# Substitutions in a minibinder against BLOC-1 subunit 7

A lone tyrosine supplies the only aromatic ring in a largely helical site on biogenesis of lysosome-related organelles complex 1 (BLOC-1) subunit 7 from Heteroscleromorpha, the target of this 63-residue minibinder. All structures and binding outcomes below were computed, not measured.

Target sequence: MASSLEEESVSGPEMASTEEEENVLSIGLLGVLGPAVKQIDTKVGQVRDSQNELKGQIDKLAQELRQLSDKQRVPIDLDTYIKKLAISKRRILLVNDILQNVHERMDKLQKNITKETLRQRSAIEACQ

Starting binder: NYSPEEEAKIQQEFDEAFEKLIDALEEVVEESLEGDDDDDVEGAKQRAQDALDAFQALLKSLS

Predicted starting complex, target first:
């Protein structure tokens, strides 16, 4: 005769089965979330690599323009292009800062998912 | 030894090539953030390289 002494739950097998179902569902959800978080973080890394390549090209062109401006009389205004390249570089650096914050959040989430997965697995084993 | 009219035409040619370069660089950023297809990112990178090469060819024409 189940009583409220089992936390207003049904008798033992149903109580243990309900807790095991919640733990199994939690592990299942964590199993989906872990790979998704890793996939997002992988994409963040790929975007940062592309941004670093772009920054390198901008730096190289800006250096070429400065050298040309310093050593040759040219019939056009190169300083405006140098300034616009610096603006583009600043935008890339802002994007990289945002992506670093996203990476740190994904890294923290991955650690929490791993920790909770281990906690849920231990809870199931304790009920065996 | 360029007249004012020649300098203005040269400046406009450089401005147009530079705007194409900036647009192509922004396309690389946009395709990288979308992340749907690596071929789209590589296509954008190639178009940015082409625009860079075109601008650098104009720089060479000044020397």

Binder helix 1 ran from target Pro75 and Ile76 past the tyrosine, Tyr81, toward Arg91. Helix 2 lay along target Ser50, Gln57, Leu61 and Leu65. All substitutions were in the binder, and each mutant was built on and compared with the template, the best design up to that point.

## Glutamate 7 to valine, glutamine 11 to phenylalanine, glutamate 19 to tryptophan, leucine 21 to isoleucine

Next to the template, this mutant was predicted to bind far worse and was discarded. It could not be placed reliably on the target. Gln11 had hydrogen-bonded to target Tyr81 and the Asp77 backbone, which a phenylalanine side chain cannot do, although any of the substitutions may have contributed.

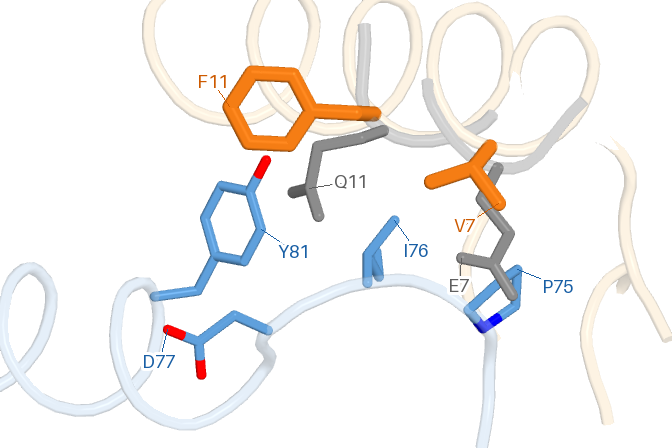
Glutamine 11 to phenylalanine and glutamate 7 to valine near target Pro75, Ile76, Asp77 and Tyr81, with old side chains gray, new ones orange and target residues blue. These views use one predicted model apiece and draw its polar contacts as dashes; the text counts only contacts that most of the models share.

## Leucine 21 to phenylalanine, glutamate 26 to proline, leucine 52 to alanine, glutamine 56 to phenylalanine

These substitutions were evaluated together, and the prediction was strongly unfavorable, with no dependable binding geometry. Glu26 had formed a salt bridge with target Arg91, and Leu52 had rested against target Leu61. Proline removes the charge and tends to distort helices, while alanine has little reach, so either was a plausible cause.

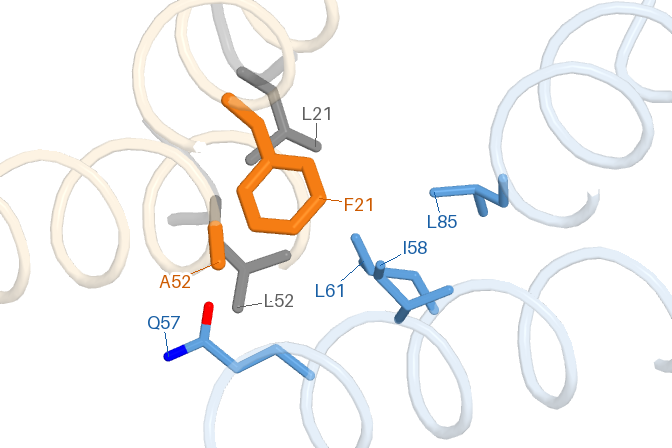
Leucine 21 to phenylalanine and leucine 52 to alanine near target Gln57, Ile58, Leu61 and Leu85.

## Phenylalanine 14 to leucine, aspartate 15 to phenylalanine, serine 32 to valine, leucine 52 to tryptophan

The binder bearing these substitutions fell far below the template in predicted binding, and its placement was uncertain. Phe14 had lain against target Ile76 and Tyr81, and Asp15 had hydrogen-bonded to that tyrosine. Altering both may have undermined this patch, but their effects could not be separated from the others.

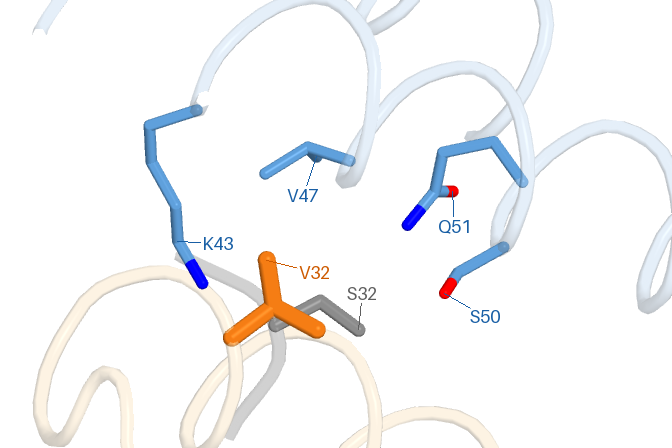
Serine 32 to valine near target Lys43, Val47, Ser50 and Gln51, with the mutant superposed on the template.

## Glutamine 11 to arginine

Compared with the template, the arginine mutant was expected to bind worse. In helix 1, Arg11 kept the contact with target Ile76 but lost the hydrogen bonds to Tyr81 and the Asp77 backbone. Binder Leu52 also left target Leu61. A compact amide that both donates and accepts hydrogen bonds probably suited this loop edge better than a long cation.

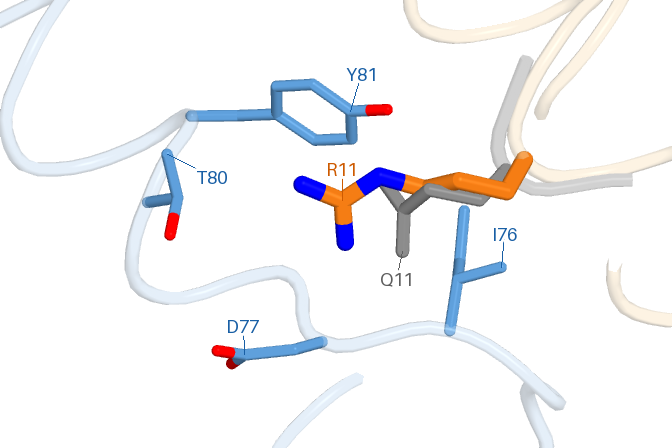
Glutamine 11 to arginine near target Ile76, Asp77, Thr80 and Tyr81.

## Aspartate 15 to glutamate

The computed effect of this substitution on binding was strongly unfavorable. Asp15 had engaged target Tyr81 through both backbone and side chain, whereas the mutant gave no trustworthy complex. Because the charge was unchanged, the extra methylene may have spoiled the geometry.

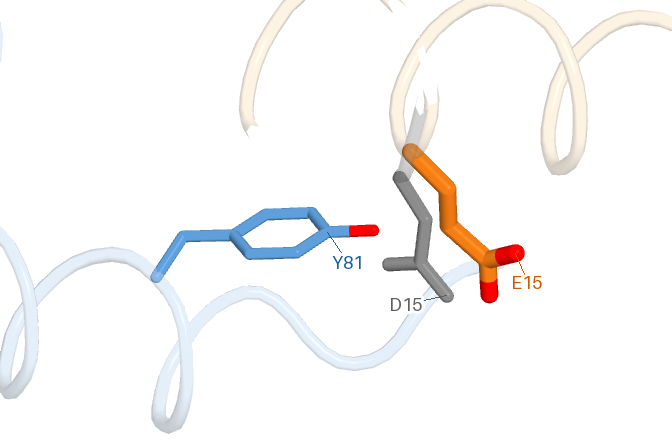
Aspartate 15 to glutamate beside target Tyr81.

## Aspartate 15 to phenylalanine

The binder carrying phenylalanine here underperformed the template in predicted binding. Phe15 only grazed target Tyr81, and binder Gln11 traded its usual partners for the target Pro75 backbone. Both replacements of Asp15 thus suggested that a short hydrogen-bond acceptor fitted best, although the contacts did not explain why glutamate cost more.

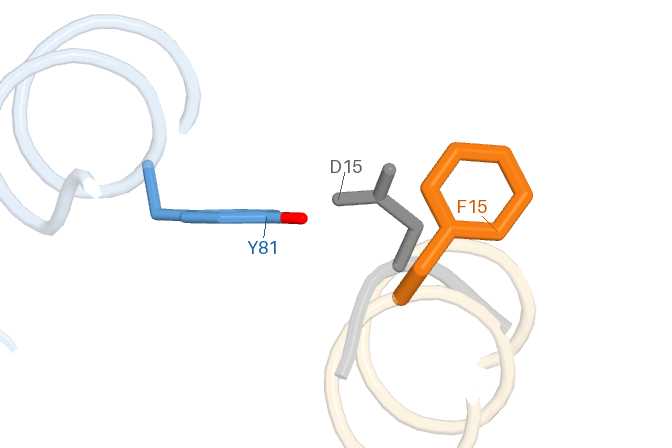
Aspartate 15 to phenylalanine beside target Tyr81.

## Phenylalanine 18 to methionine, glutamate 19 to methionine, lysine 45 to phenylalanine, leucine 62 to alanine

This mutant was predicted to bind about as well as the template and was not retained. Met18 preserved the packing against target Tyr81, Lys84 and Leu85, while Met19 made no lasting contact. Phe45 extended from target Ser50 onto Val47, Gln51 and Leu54, but Ala62 gave up close packing with target Val74 and Ile76. Gains and losses may have cancelled.

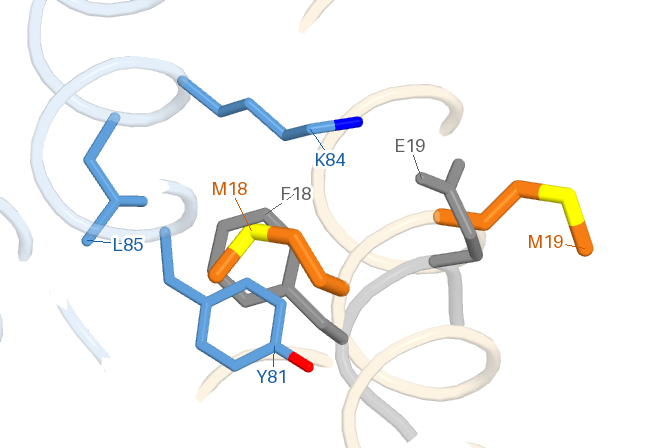
Phenylalanine 18 to methionine and glutamate 19 to methionine near target Tyr81, Lys84 and Leu85.

## Aspartate 38 to serine

The serine substitution was predicted to be favorable, and this mutant became the template. Asp38, near the start of helix 2, had no persistent target contact, and Ser38 merely brushed target Lys43, which hardly explained the gain. Interrupting a run of five aspartates may have eased repulsion within the binder.

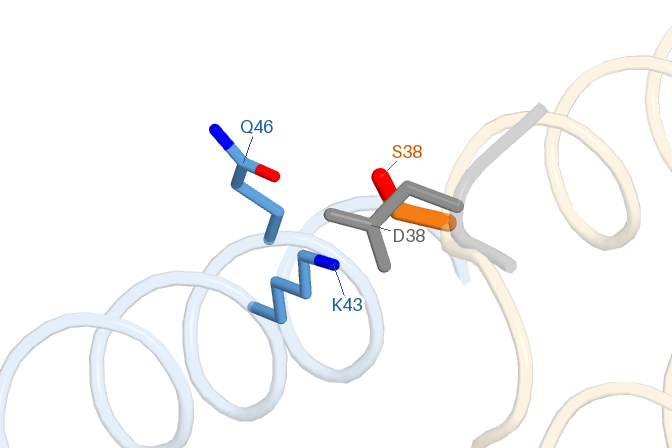
Aspartate 38 to serine near target Lys43 and Gln46, with the earlier binder superposed on the mutant.

## Glutamate 27 to aspartate

The binder bearing Asp27 performed like the template in the calculations, and Glu27 was kept. Neither side chain held a contact with the target, so shortening this helix 1 acid presumably left the interface undisturbed.

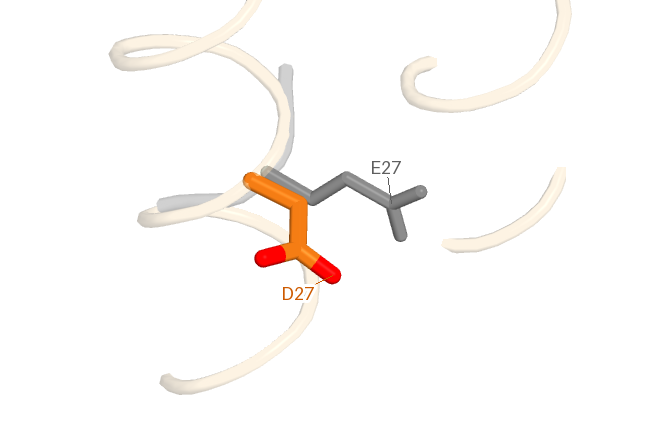
Glutamate 27 to aspartate, with no target residue close enough to draw.

## Glutamine 11 to arginine, valine 29 to methionine, lysine 45 to arginine, glutamine 49 to alanine

Against the template, this mutant was expected to bind far worse. Arg11 again lacked the glutamine's hydrogen bonds, and Ala49 lost the one to target Gln57. Arg45 maintained a salt bridge with target Glu53, and Met29 added target Ile92 to its contacts with Arg91 and Val95. The extra packing apparently did not offset the polar losses.

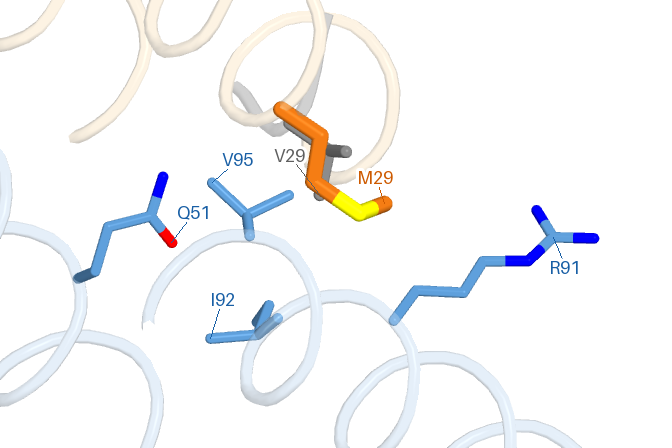
Valine 29 to methionine near target Gln51, Arg91, Ile92 and Val95.

## Phenylalanine 55 to methionine

The prediction for this substitution was strongly unfavorable. From helix 2, Phe55 had spanned target Leu61, Leu65 and Tyr81, whereas Met55 reached only Leu61. Backbone hydrogen bonds involving binder Gln11 and Asp15 also disappeared. The broad, rigid ring probably filled the space between the leucines and tyrosine and steadied the neighboring polar contacts.

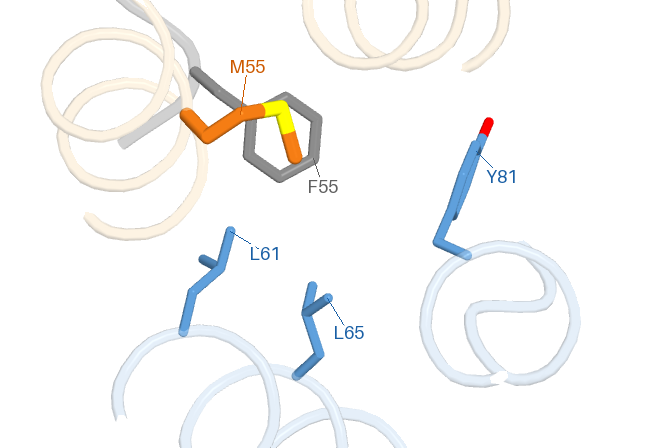
Phenylalanine 55 to methionine near target Leu61, Leu65 and Tyr81.

## Lysine 9 to arginine, isoleucine 22 to phenylalanine, serine 32 to threonine, glutamate 42 to leucine

The binder with these substitutions outperformed the template in predicted binding and replaced it. Thr32, late in helix 1, kept the serine's hydrogen bond to target Gln51 and added packing against Val95 and Leu99, as its extra methyl would allow. Phe22 lay on target Lys84 as isoleucine had, Leu42 still only skimmed target Ser50, and position 9 stayed off the interface. Threonine offered the clearest rationale but was not tested alone.

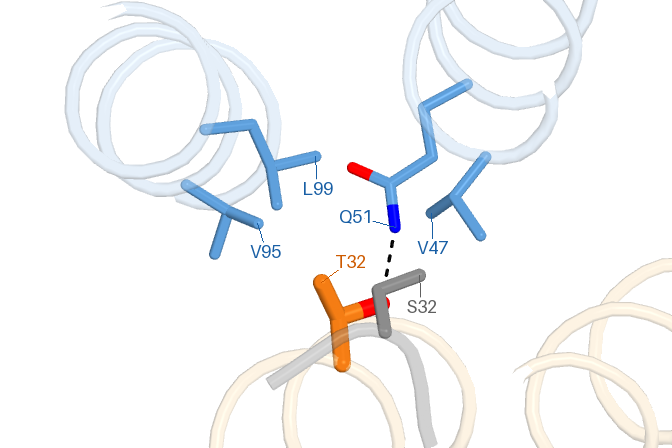
Serine 32 to threonine near target Val47, Gln51, Val95 and Leu99.

## Glutamate 7 to tyrosine, phenylalanine 22 to isoleucine, threonine 32 to serine, lysine 45 to phenylalanine

Beside the template, this mutant had a far weaker predicted affinity. Tyr7 and Ile22 preserved contacts with target Pro75 and Lys84, respectively, but Ser32 lost target Val95 and Leu99. Phe45 exchanged the salt bridge with target Glu53 for packing on Val47, Ser50, Gln51 and Leu54. Phe45 had also appeared in a neutral mutant, so it could not simply be blamed.

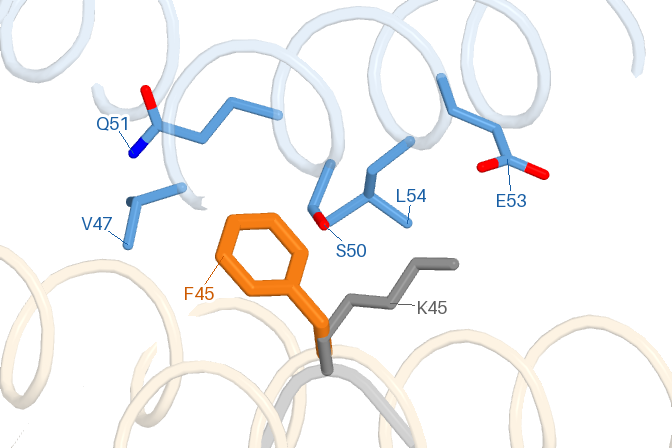
Lysine 45 to phenylalanine near target Val47, Ser50, Gln51, Glu53 and Leu54.

## Lysine 60 to histidine

The computed effect of histidine here was neutral, and the template was unchanged. Lys60 in helix 2 had no stable partner, whereas His60 hydrogen-bonded to target Glu64. Binder Leu62 meanwhile lost target Ile76, which may have offset the new bond.

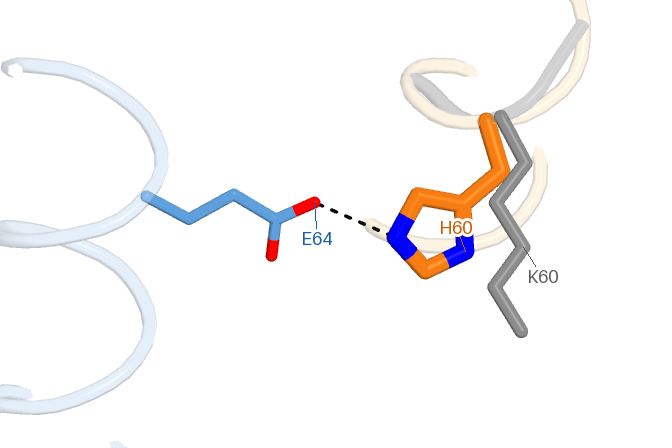
Lysine 60 to histidine beside target Glu64.

## Isoleucine 10 to valine, leucine 21 to phenylalanine, leucine 25 to phenylalanine, leucine 42 to valine

The binder carrying these substitutions trailed the template widely in predicted binding and had no reliable orientation. Ile10 had touched target Ile76, and Leu25 had fitted against target Leu54, Ile58 and Ser88. New rings on adjacent turns of helix 1 may have overcrowded the interface, although neither was tested alone.

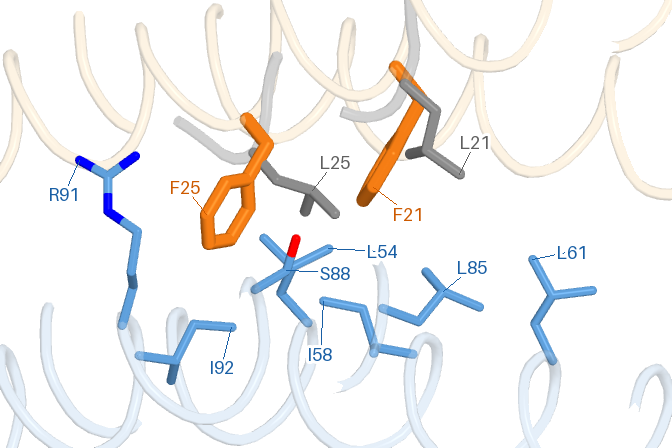
Leucine 25 to phenylalanine and leucine 21 to phenylalanine near target Leu54, Ile58, Leu61, Leu85, Ser88, Arg91 and Ile92.

## Phenylalanine 14 to asparagine, phenylalanine 18 to isoleucine, alanine 48 to proline, phenylalanine 55 to isoleucine

Relative to the template, this mutant was predicted to bind far worse, and no credible complex emerged. It removed the rings that had surrounded target Tyr81 and put a proline into helix 2 where Ala48 had met target Leu54. Lost packing, a distorted helix or both could have been responsible.

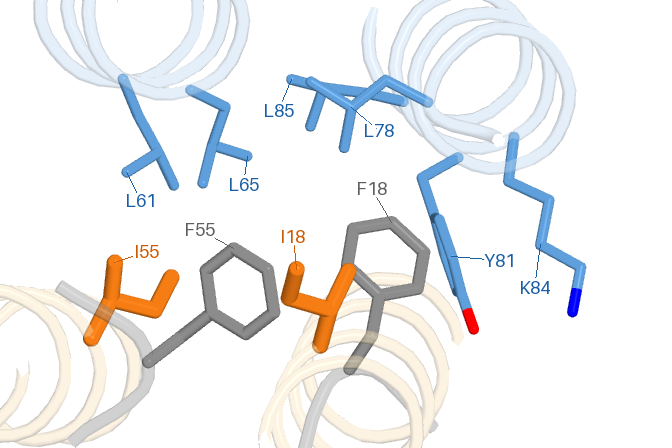
Phenylalanine 18 to isoleucine and phenylalanine 55 to isoleucine near target Leu61, Leu65, Leu78, Tyr81, Lys84 and Leu85.

## The resulting design

The best design carried aspartate 38 to serine, lysine 9 to arginine, isoleucine 22 to phenylalanine, serine 32 to threonine and glutamate 42 to leucine. It was predicted to bind far better than the starting binder, with a confidently modelled interface.

Final binder: NYSPEEEARIQQEFDEAFEKLFDALEEVVEETLEGDDSDDVLGAKQRAQDALDAFQALLKSLS

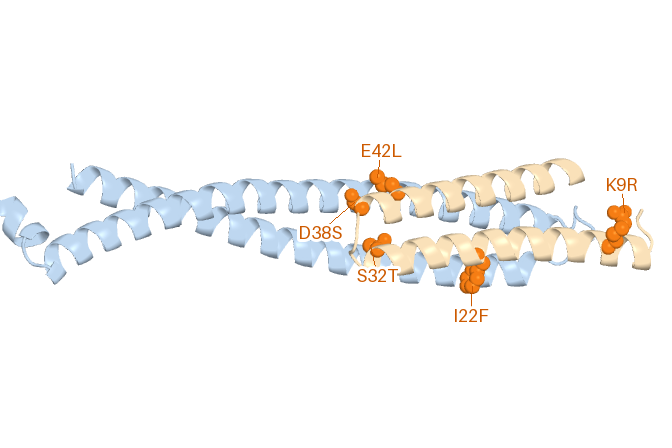
The final complex, with the target pale blue, the binder pale orange and side chains that differ from the start as orange spheres.

## What the target wants from a binder

The predictions favored enclosing target Tyr81 with nonpolar side chains and precisely sized polar ones. Single substitutions supported an aromatic ring at binder position 55, an amide at 11 and a short acid at 15. Phe14 and Phe18 completed this patch, although methionine at 18 was tolerated in one combination.

Evidence elsewhere came mostly from combined substitutions. The favored design placed binder Leu25 against target Leu54 and Ile58, and Thr32 between target Gln51 and the nonpolar Val95 and Leu99. It paired binder Glu26, Lys45 and Gln49 with target Arg91, Glu53 and Gln57, respectively. Serine was preferred to aspartate at binder position 38, for uncertain reasons.

The predictions argued against longer side chains at 11 or 15 and against removing the ring at 55. More tentatively, they disfavored prolines within the helices and added bulk at 21 and 25. Extra contacts did not reliably improve predicted binding when established ones were lost.